# A nanobody against a loop-rich patch of a bacterial 3'-5' exonuclease

The chemical problem at this site was to cover hydrophobic side chains interspersed with charges and backbone polar groups, which are costly to bury without partners. The target was a 3'-5' exonuclease from Pseudomonadota, possibly one domain of a larger protein, and the binder was a 116-residue nanobody. All structures and changes in binding were computed, and none was checked by measurement.

Target sequence: MNIIVLDTETQGFPLYKEPSEDPRQPHIVELAALLYDDATGELVEQLHAIVRPDGWIIPDDVAEIHGITTERAMDEGRPEAEVLAEFLALHARCSLRVAHNEDFDQRIVRIAIKRLGEGATQEERDAIADAFKSAPKYCTMKTDAKARGVKWPKLVEAYKHHTGRELEGAHSALFDARACAEVYFAMNPIAAVA

Starting nanobody: EVQLVESGGGLVQAGGSLRLFCAASGFISSNNIGAWLRQAPGKRREWVALIDSRGLTSYADSVKDRFTISRDNAKNTVSLQMNSLKPEDTAIYFCARYLRDGDELWGQGTQVTVSS

Structure prediction before any mutation:
Amino acid sequence: MNIIVLDTETQGFPLYKEPSEDPRQPHIVELAALLYDDATGELVEQLHAIVRPDGWIIPDDVAEIHGITTERAMDEGRPEAEVLAEFLALHARCSLRVAHNEDFDQRIVRIAIKRLGEGATQEERDAIADAFKSAPKYCTMKTDAKARGVKWPKLVEAYKHHTGRELEGAHSALFDARACAEVYFAMNPIAAVA
Amino acid sequence: EVQLVESGGGLVQAGGSLRLFCAASGFISSNNIGAWLRQAPGKRREWVALIDSRGLTSYADSVKDRFTISRDNAKNTVSLQMNSLKPEDTAIYFCARYLRDGDELWGQGTQVTVSS
Repeated sequence: MNIIVLDTETQGFPLYKEPSEDPRQPHIVELAALLYDDATGELVEQLHAIVRPDGWIIPDDVAEIHGITTERAMDEGRPEAEVLAEFLALHARCSLRVAHNEDFDQRIVRIAIKRLGEGATQEERDAIADAFKSAPKYCTMKTDAKARGVKWPKLVEAYKHHTGRELEGAHSALFDARACAEVYFAMNPIAAVA
Repeated sequence: EVQLVESGGGLVQAGGSLRLFCAASGFISSNNIGAWLRQAPGKRREWVALIDSRGLTSYADSVKDRFTISRDNAKNTVSLQMNSLKPEDTAIYFCARYLRDGDELWGQGTQVTVSS
């Protein structure tokens, strides 16, 4: 069985009260997806990409938070449709999707699917987004909150609690996805073979 | 092939102002990022200002509050108002448009020289 651990950096927060099709919805700026064999804990495959802006820019205050400026994303980024297609192909190989605050990353991906999905028609894009929404999922934030009786722990807090180590370094999507994976496996230990 | 043509460059004293103008030689879809970049002698080309199709802007720290990028989607033009010019603003200024699907258009550049 494979699990996928997802983290995204974005142009901003979703407009939660608006439809995913609203043209004001944010774009993915960075995506990391790590495919693990859940029986062994082995990383099978990963996707890490910066998304190249296409008609939109990354606000300066948002770029200050995650370190990806429009200029950098224009230089280093890949087309959004290409990154999304690769992610969905990788996601199709998992039985469980994991993220810290999974509702956020799920909504960001569904916004992208409805805008740029390969389904061609609106009905096809809606079907892909709905299948993604209903796929099995695990939120490390909500699970940790429930297990410890705390409210909405940040990844840094959950990481320290479950691993005993301080989470230090840049908070790129790849770094955070790796940290989230460590939290998940700490909370869901791989059974030792007797 | 559509080309971008810059105008408005020249020589100006420090503290002065210039307005750069960028026009397209033909049709360009409005869904693009308009940009001004610059290259000083012996330096790499650097971003100066960006503007998306909806008018959201971003500026390099060195020009913030002195330069203003604007666009007119109906005329398909992009402008750069440069105020409080400094000798370090001396460079060749390039207009660019970042189109859909990774296509780019570039102007030939216009010289801006700021004397002390």

Residues were numbered sequentially along each chain, without an antibody numbering scheme. The target site comprised loop residues Pro23, Arg24 and Arg52 through Pro59, with helical Asp60, Thr70, Glu71 and Met74. In the starting model, the binder's Ile33 lay against target Gly55, Ile57 and Met74, and its framework Trp47 against target Glu71 and Met74. CDR2 ran along target Trp56 and Ile57, while CDR3 reached target Asp54 and Met74. Each round mutated the working design, the best nanobody up to that point.

## CDR2 and the edge of CDR3

In round 1, when p.Ser58Thr was introduced into the starting design, predicted binding weakened. The binder's Ser58 had hydrogen-bonded to target Asp60, but the variant could not be placed reliably. Threonine retained the hydroxyl, so its extra methyl group may have interfered with the local geometry. Serine stayed.

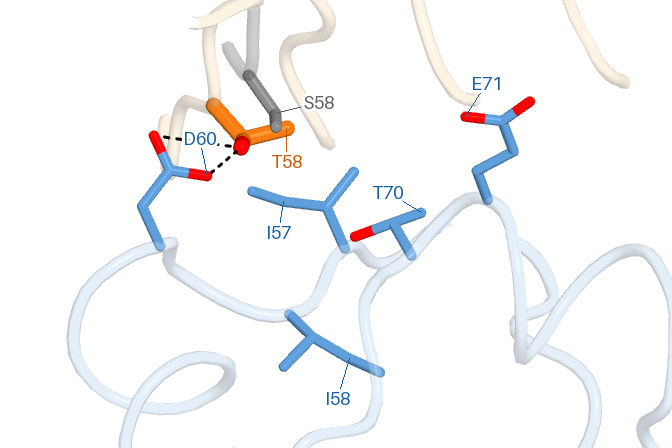
The p.Ser58Thr site with target Ile57, Ile58, Asp60, Thr70 and Glu71, showing the old side chain in gray, the new one in orange and target residues in blue. Throughout, dashed lines are the polar contacts of just the one model drawn; the discussion ignores those that don't recur across predictions.

With p.Gly102Ser in place in round 2, the target was predicted to be engaged less well than by the working design. The binder's Gly102 had only grazed target Arg52, and the variant's pose was uncertain. That contact explained little, though CDR3 may have needed the backbone freedom of glycine, which was kept.

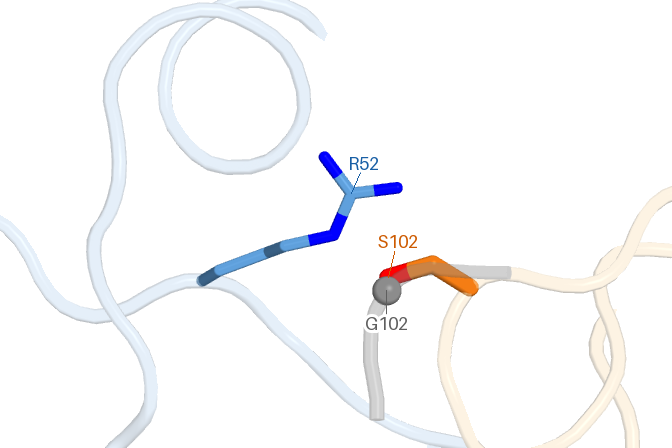
The p.Gly102Ser site with target Arg52.

In round 3, p.Arg54Leu was computed to be favorable for binding. The binder's arginine had hydrogen-bonded to the backbone of target Pro23, whereas leucine rested against target Arg24. Removing a positive charge near that arginine, while offering a nonpolar surface to its aliphatic stem, plausibly outweighed the lost bond. Binder Trp47 also gained contact with target Thr70, and binder Leu50 with target Ile57, while binder Ile33 lost target Met74. Leu54 entered the working design.

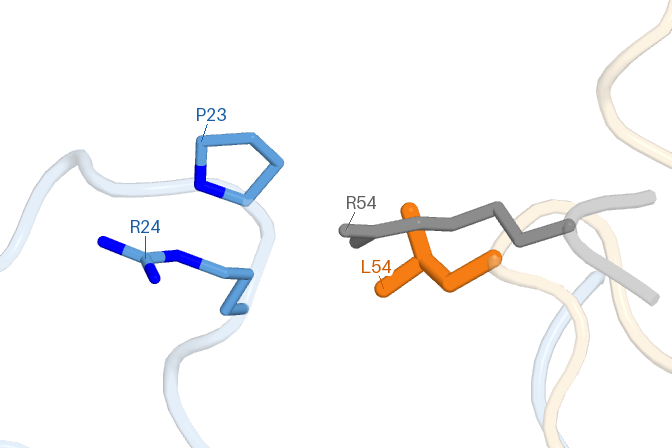
The p.Arg54Leu site with target Pro23 and Arg24.

## CDR1 and CDR2 along the target loop

With p.Asn32Arg in round 4, predicted binding fell sharply. The binder's Asn32 had made only glancing contact with target Gly55, and no dependable pose emerged for arginine. A long, charged side chain may have been hard to accommodate beside the loop, but the contacts did not establish a cause. The mutation was dropped.

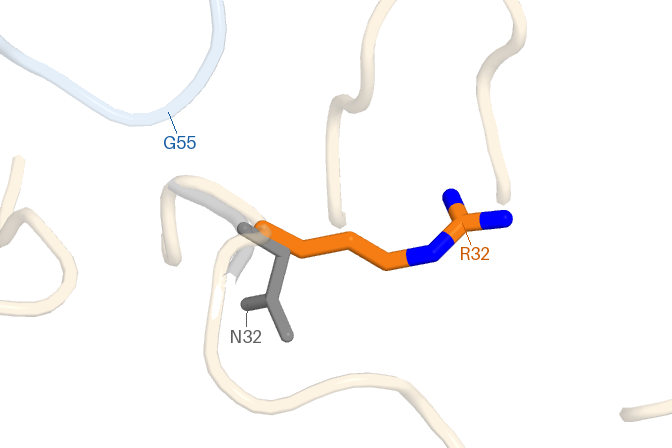
The p.Asn32Arg site with target Gly55.

When p.Ser58Leu was introduced in round 5, modelled binding was greatly weakened. Leucine could not replace the hydrogen bond from the binder's serine to target Asp60, and the complex was poorly defined. Together with round 1, this suggested that added hydrocarbon was unwelcome beside the carboxylate. Serine again stayed.

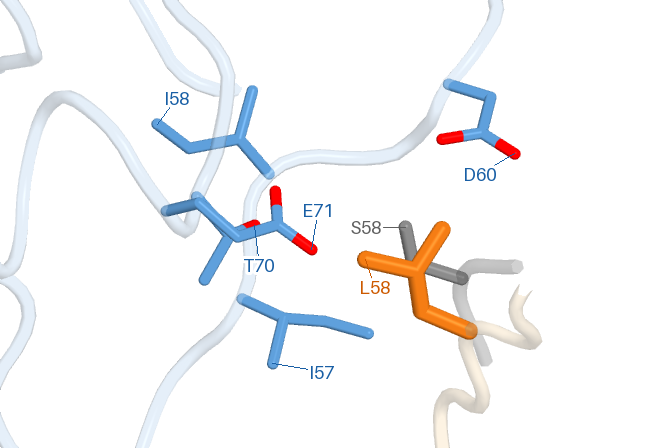
The p.Ser58Leu site with target Ile57, Ile58, Asp60, Thr70 and Glu71.

With p.Ile33Asp in place in round 6, predicted engagement was far poorer than for the working design. The binder's Ile33 had covered target Gly55, Trp56 and Ile57, whereas the aspartate variant had no trustworthy placement. A carboxylate there would probably have lost both hydrophobic contact and hydration, with no countercharge among those residues. Isoleucine was retained.

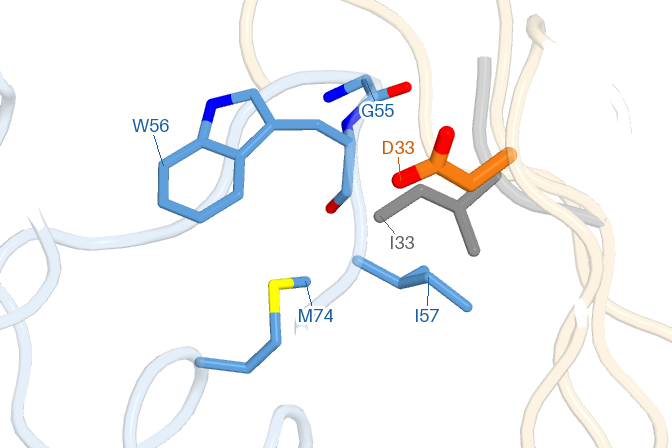
The p.Ile33Asp variant laid onto the earlier design's pose, with target Gly55, Trp56, Ile57 and Met74.

## Around target Asp54, Gly55 and Ile57

In round 7, p.Arg100His was predicted to favor binding. The binder's arginine had lain against target Asp54 and formed a salt bridge with it; histidine kept the contact and made a hydrogen bond instead. Binder Ser53 also gained hydrogen bonds to the backbone of target Gly55, including one from its own backbone. The shorter side chain may have let the loops settle together, repaying the loss of the ion pair. His100 was carried forward.

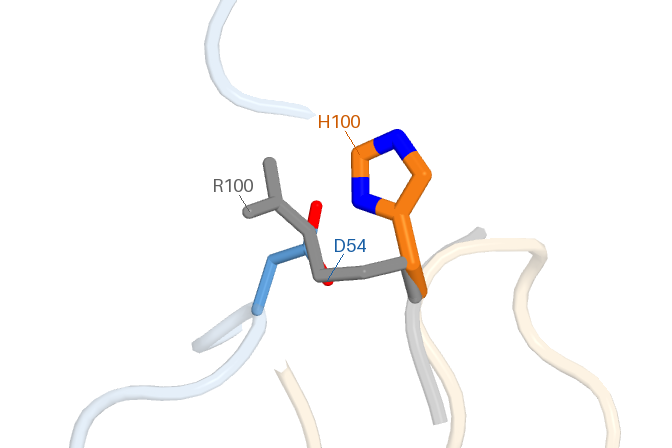
The p.Arg100His site with target Asp54.

With p.Asn32Thr + p.His100Arg in round 8, computed binding weakened. Binder Thr32 skimmed target Gly55 much as asparagine had, and binder Arg100 restored the salt bridge to target Asp54. The result agreed with the preference for histidine in round 7, although the threonine's share could not be separated. Neither mutation was kept.

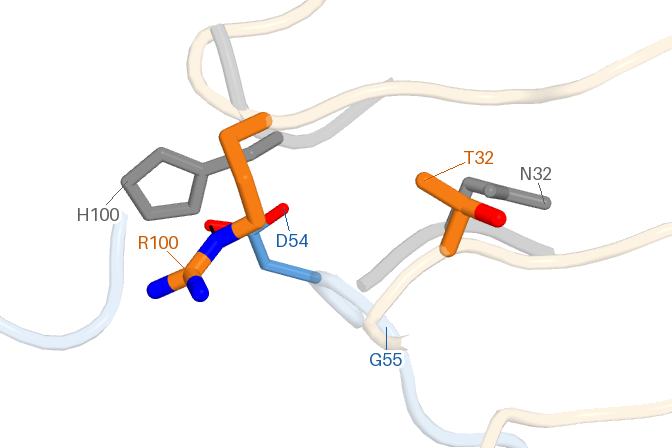
The p.Asn32Thr + p.His100Arg sites with target Asp54 and Gly55.

When p.Thr57Phe was introduced in round 9, predicted binding was essentially unchanged. The binder's threonine had brushed target Ile57, and phenylalanine reached target Ile57 and Pro59 just as lightly, while binder Ile33 regained target Met74. The ring apparently found too little surface to bury. The working design kept threonine.

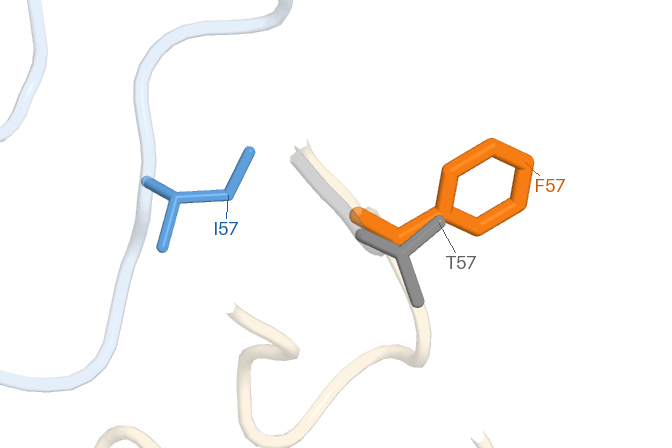
The p.Thr57Phe site with target Ile57.

## The surface around target Met74 and Thr70

With p.Glu104Trp in place in round 10, the target was predicted to be engaged better than by the working design. The binder's glutamate had had no consistent partner, but tryptophan lay against target Met74, whose flexible thioether suited an aromatic face. Binder Ile33 also contacted that methionine, binder Tyr98 gained target Arg52, and binder Asn31 hydrogen-bonded to target Asp54. These gains seemed to outweigh a lost bond from the binder's Tyr59 backbone to target Asp60. Trp104 was adopted.

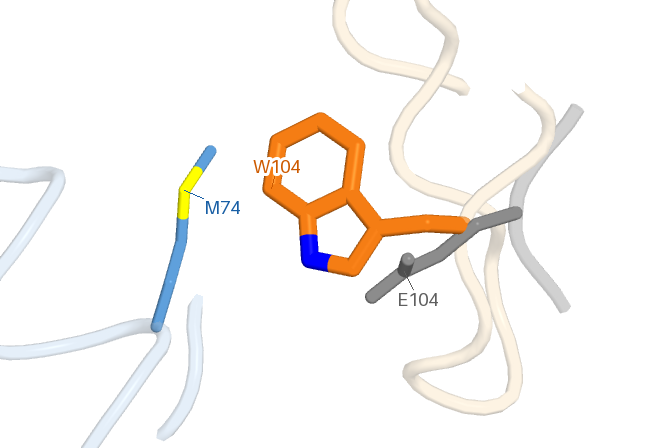
The p.Glu104Trp site with target Met74.

In round 11, p.Leu50Arg + p.Leu56Ile was computed to be strongly unfavorable for binding. Binder Leu50 had sat against target Thr70, whereas arginine only skirted Thr70 and Glu71, forming no salt bridge. At binder position 56, isoleucine kept leucine's contact with target Ile57 but lost Pro59. Either loss of nonpolar contact could have contributed, and both leucines were retained.

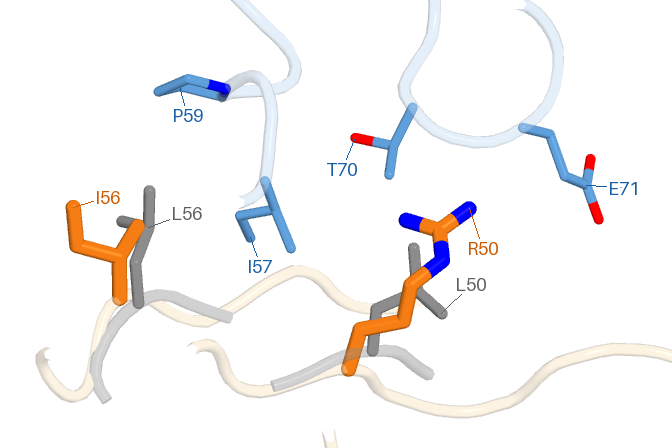
The p.Leu50Arg + p.Leu56Ile sites with target Ile57, Pro59, Thr70 and Glu71.

With p.Tyr98Arg in round 12, predicted binding weakened greatly. The binder's tyrosine had spanned target Arg52 and Met74. Arginine still reached the methionine but brought a positive charge close to target Arg52, probably replacing a useful contact with repulsion. Binder Asn31 lost its bond to target Asp54 and binder Ile33 lost target Met74, although the binder's Tyr59 backbone bond returned. Tyrosine stayed.

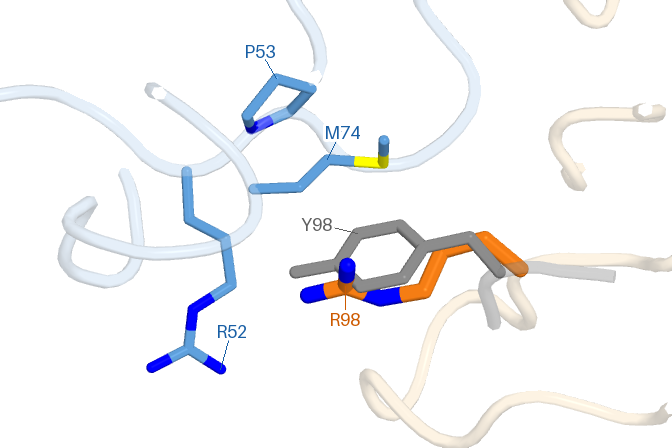
The p.Tyr98Arg site with target Arg52, Pro53 and Met74.

When p.Tyr98Val was introduced in round 13, modelled binding was again much weaker. Valine touched target Met74 but not Arg52, and the bond from binder Asn31 disappeared. Recovery of the binder's Tyr59 backbone bond and of its Leu50 contact with target Ile57 did not compensate. Since valine was uncharged, repulsion alone could not explain both losses at this position; a broad ring bridging the two target residues seemed to matter. Valine was discarded.

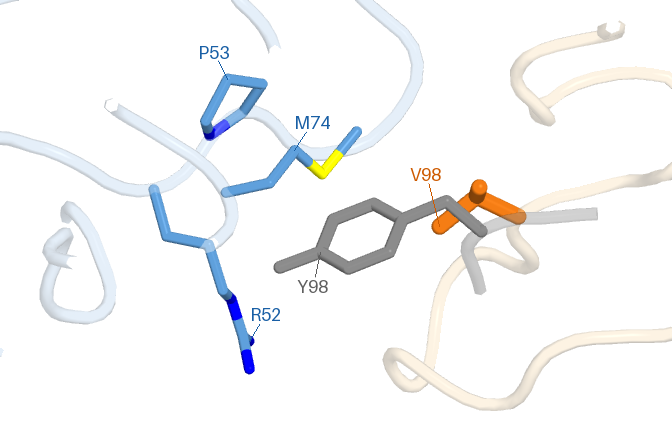
The p.Tyr98Val site with target Arg52, Pro53 and Met74.

With p.Trp104Gln in place in round 14, predicted engagement fell far below that of the working design. Glutamine, like the original glutamate, found no lasting partner. The contact with target Met74 vanished, as did those of binder Asn31 with target Asp54 and binder Tyr98 with target Arg52, while the same two contacts returned as in round 13. Tryptophan's benefit therefore appeared to come from its ring rather than from removing a negative charge, and it was kept.

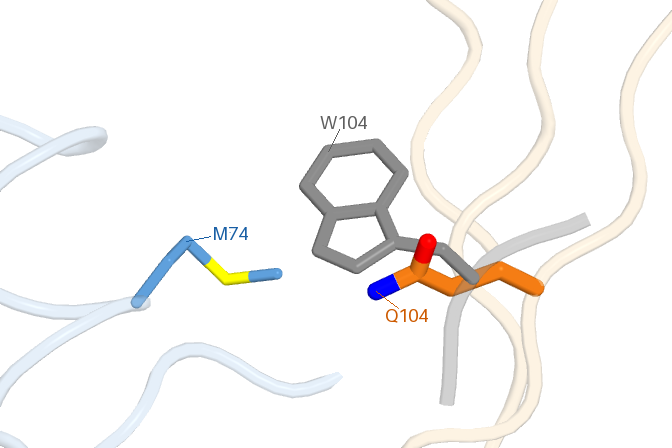
The p.Trp104Gln site with target Met74.

## CDR2 from target Gly55 to Thr70

In round 15, p.Leu56Glu was predicted to be unfavorable for binding. The binder's leucine had covered target Ile57 and Pro59, but glutamate contacted only Ile57, as isoleucine had in round 11. Leucine's shape probably suited this nonpolar pair, which offered nothing to a carboxylate. The mutation was set aside.

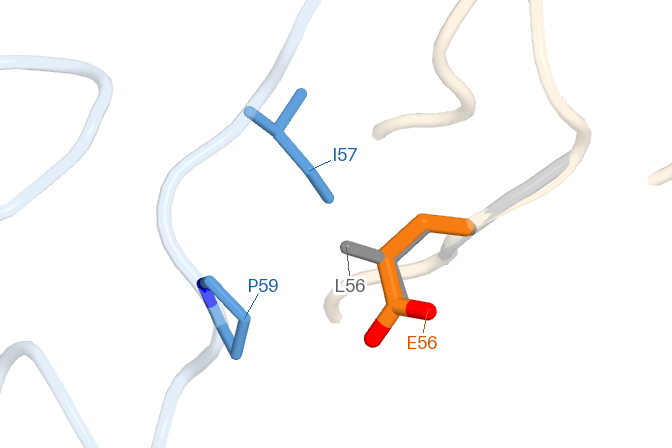
The p.Leu56Glu site with target Ile57 and Pro59.

With p.Leu50Thr in round 16, computed binding dropped steeply. The binder's leucine had contacted target Thr70, and the threonine variant could not be positioned with any certainty. A shorter, more polar side chain may have left that surface poorly covered, as arginine had in round 11. Leucine remained.

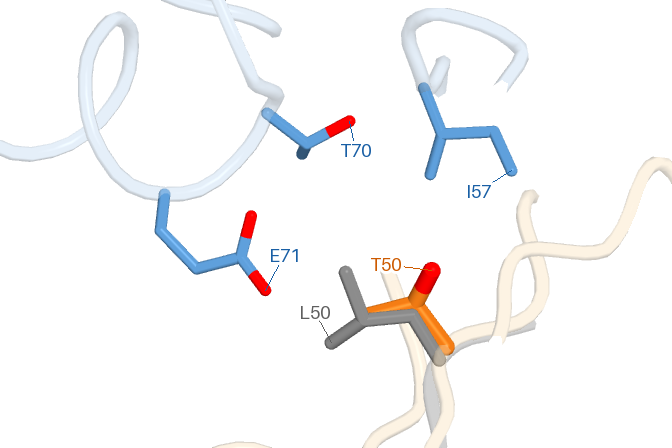
The p.Leu50Thr site with target Ile57, Thr70 and Glu71.

When p.Ser53Thr + p.Ser58Asn was introduced in round 17, predicted binding improved. Binder Thr53 preserved serine's hydrogen bonds to the backbone of target Gly55 and added close contact with that residue. Binder Asn58 kept a hydrogen bond to target Asp60, added bonds to the backbone of target Ile58 and Asp60, and nestled against target Ile57, Pro59 and Asp60. An amide, able to both donate and accept, plausibly used this polar edge in a way that threonine and leucine could not. Both mutations were kept, although neither was tested alone.

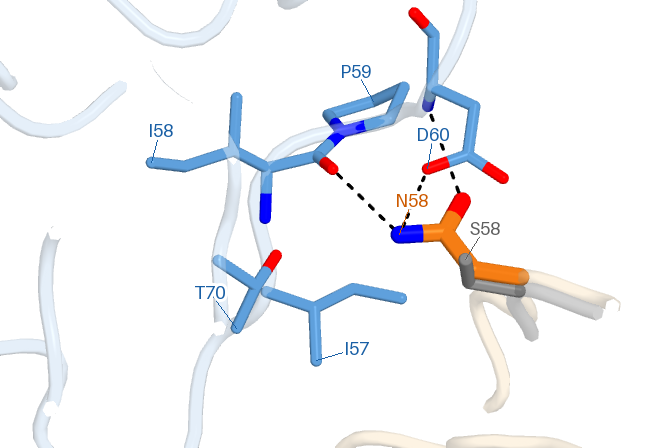
The p.Ser58Asn site with target Ile57, Ile58, Pro59, Asp60 and Thr70.

## The assembled interface

The best design overall carried p.Ser53Thr + p.Arg54Leu + p.Ser58Asn + p.Arg100His + p.Glu104Trp. It was predicted to bind far better than the starting nanobody, with a confidently modelled interface.

Final nanobody: EVQLVESGGGLVQAGGSLRLFCAASGFISSNNIGAWLRQAPGKRREWVALIDTLGLTNYADSVKDRFTISRDNAKNTVSLQMNSLKPEDTAIYFCARYLHDGDWLWGQGTQVTVSS

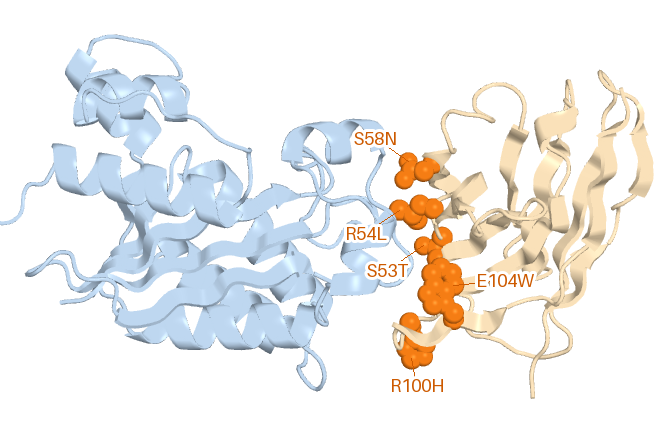
The whole final complex, with the target in pale blue, the binder in pale orange and side chains that differ from the start as orange spheres.

The predictions favored nonpolar coverage of the target's exposed hydrophobic residues. Binder Ile33 covered target Gly55 through Ile57 and Met74, while binder leucines at 50, 54 and 56 met target Thr70, Arg24 and Ile57, respectively. Aromatic rings were preferred at binder 98 and 104, both against target Met74, with Tyr98 also reaching target Arg52.

Along the target loop, the models favored compact hydrogen-bonding groups. Binder Thr53 and Asn58, supported only as a pair, engaged the backbone at target Gly55, Ile58 and Asp60. Binder Asp52 bonded to the backbone of target Ile57, and binder Asn31 to target Asp54. Histidine was preferred to arginine at binder 100, although its final contact was a backbone hydrogen bond to target Arg52 rather than the earlier bond to Asp54.

The predictions argued against carboxylates at binder 33 and 56, arginine at 32, 54 and 98, threonine at 50, threonine or leucine at 58, serine in place of Gly102, and loss of either ring at 98 or 104. Overall, they favored well-fitted nonpolar surfaces and hydrogen bonds to the target's backbone over added charge.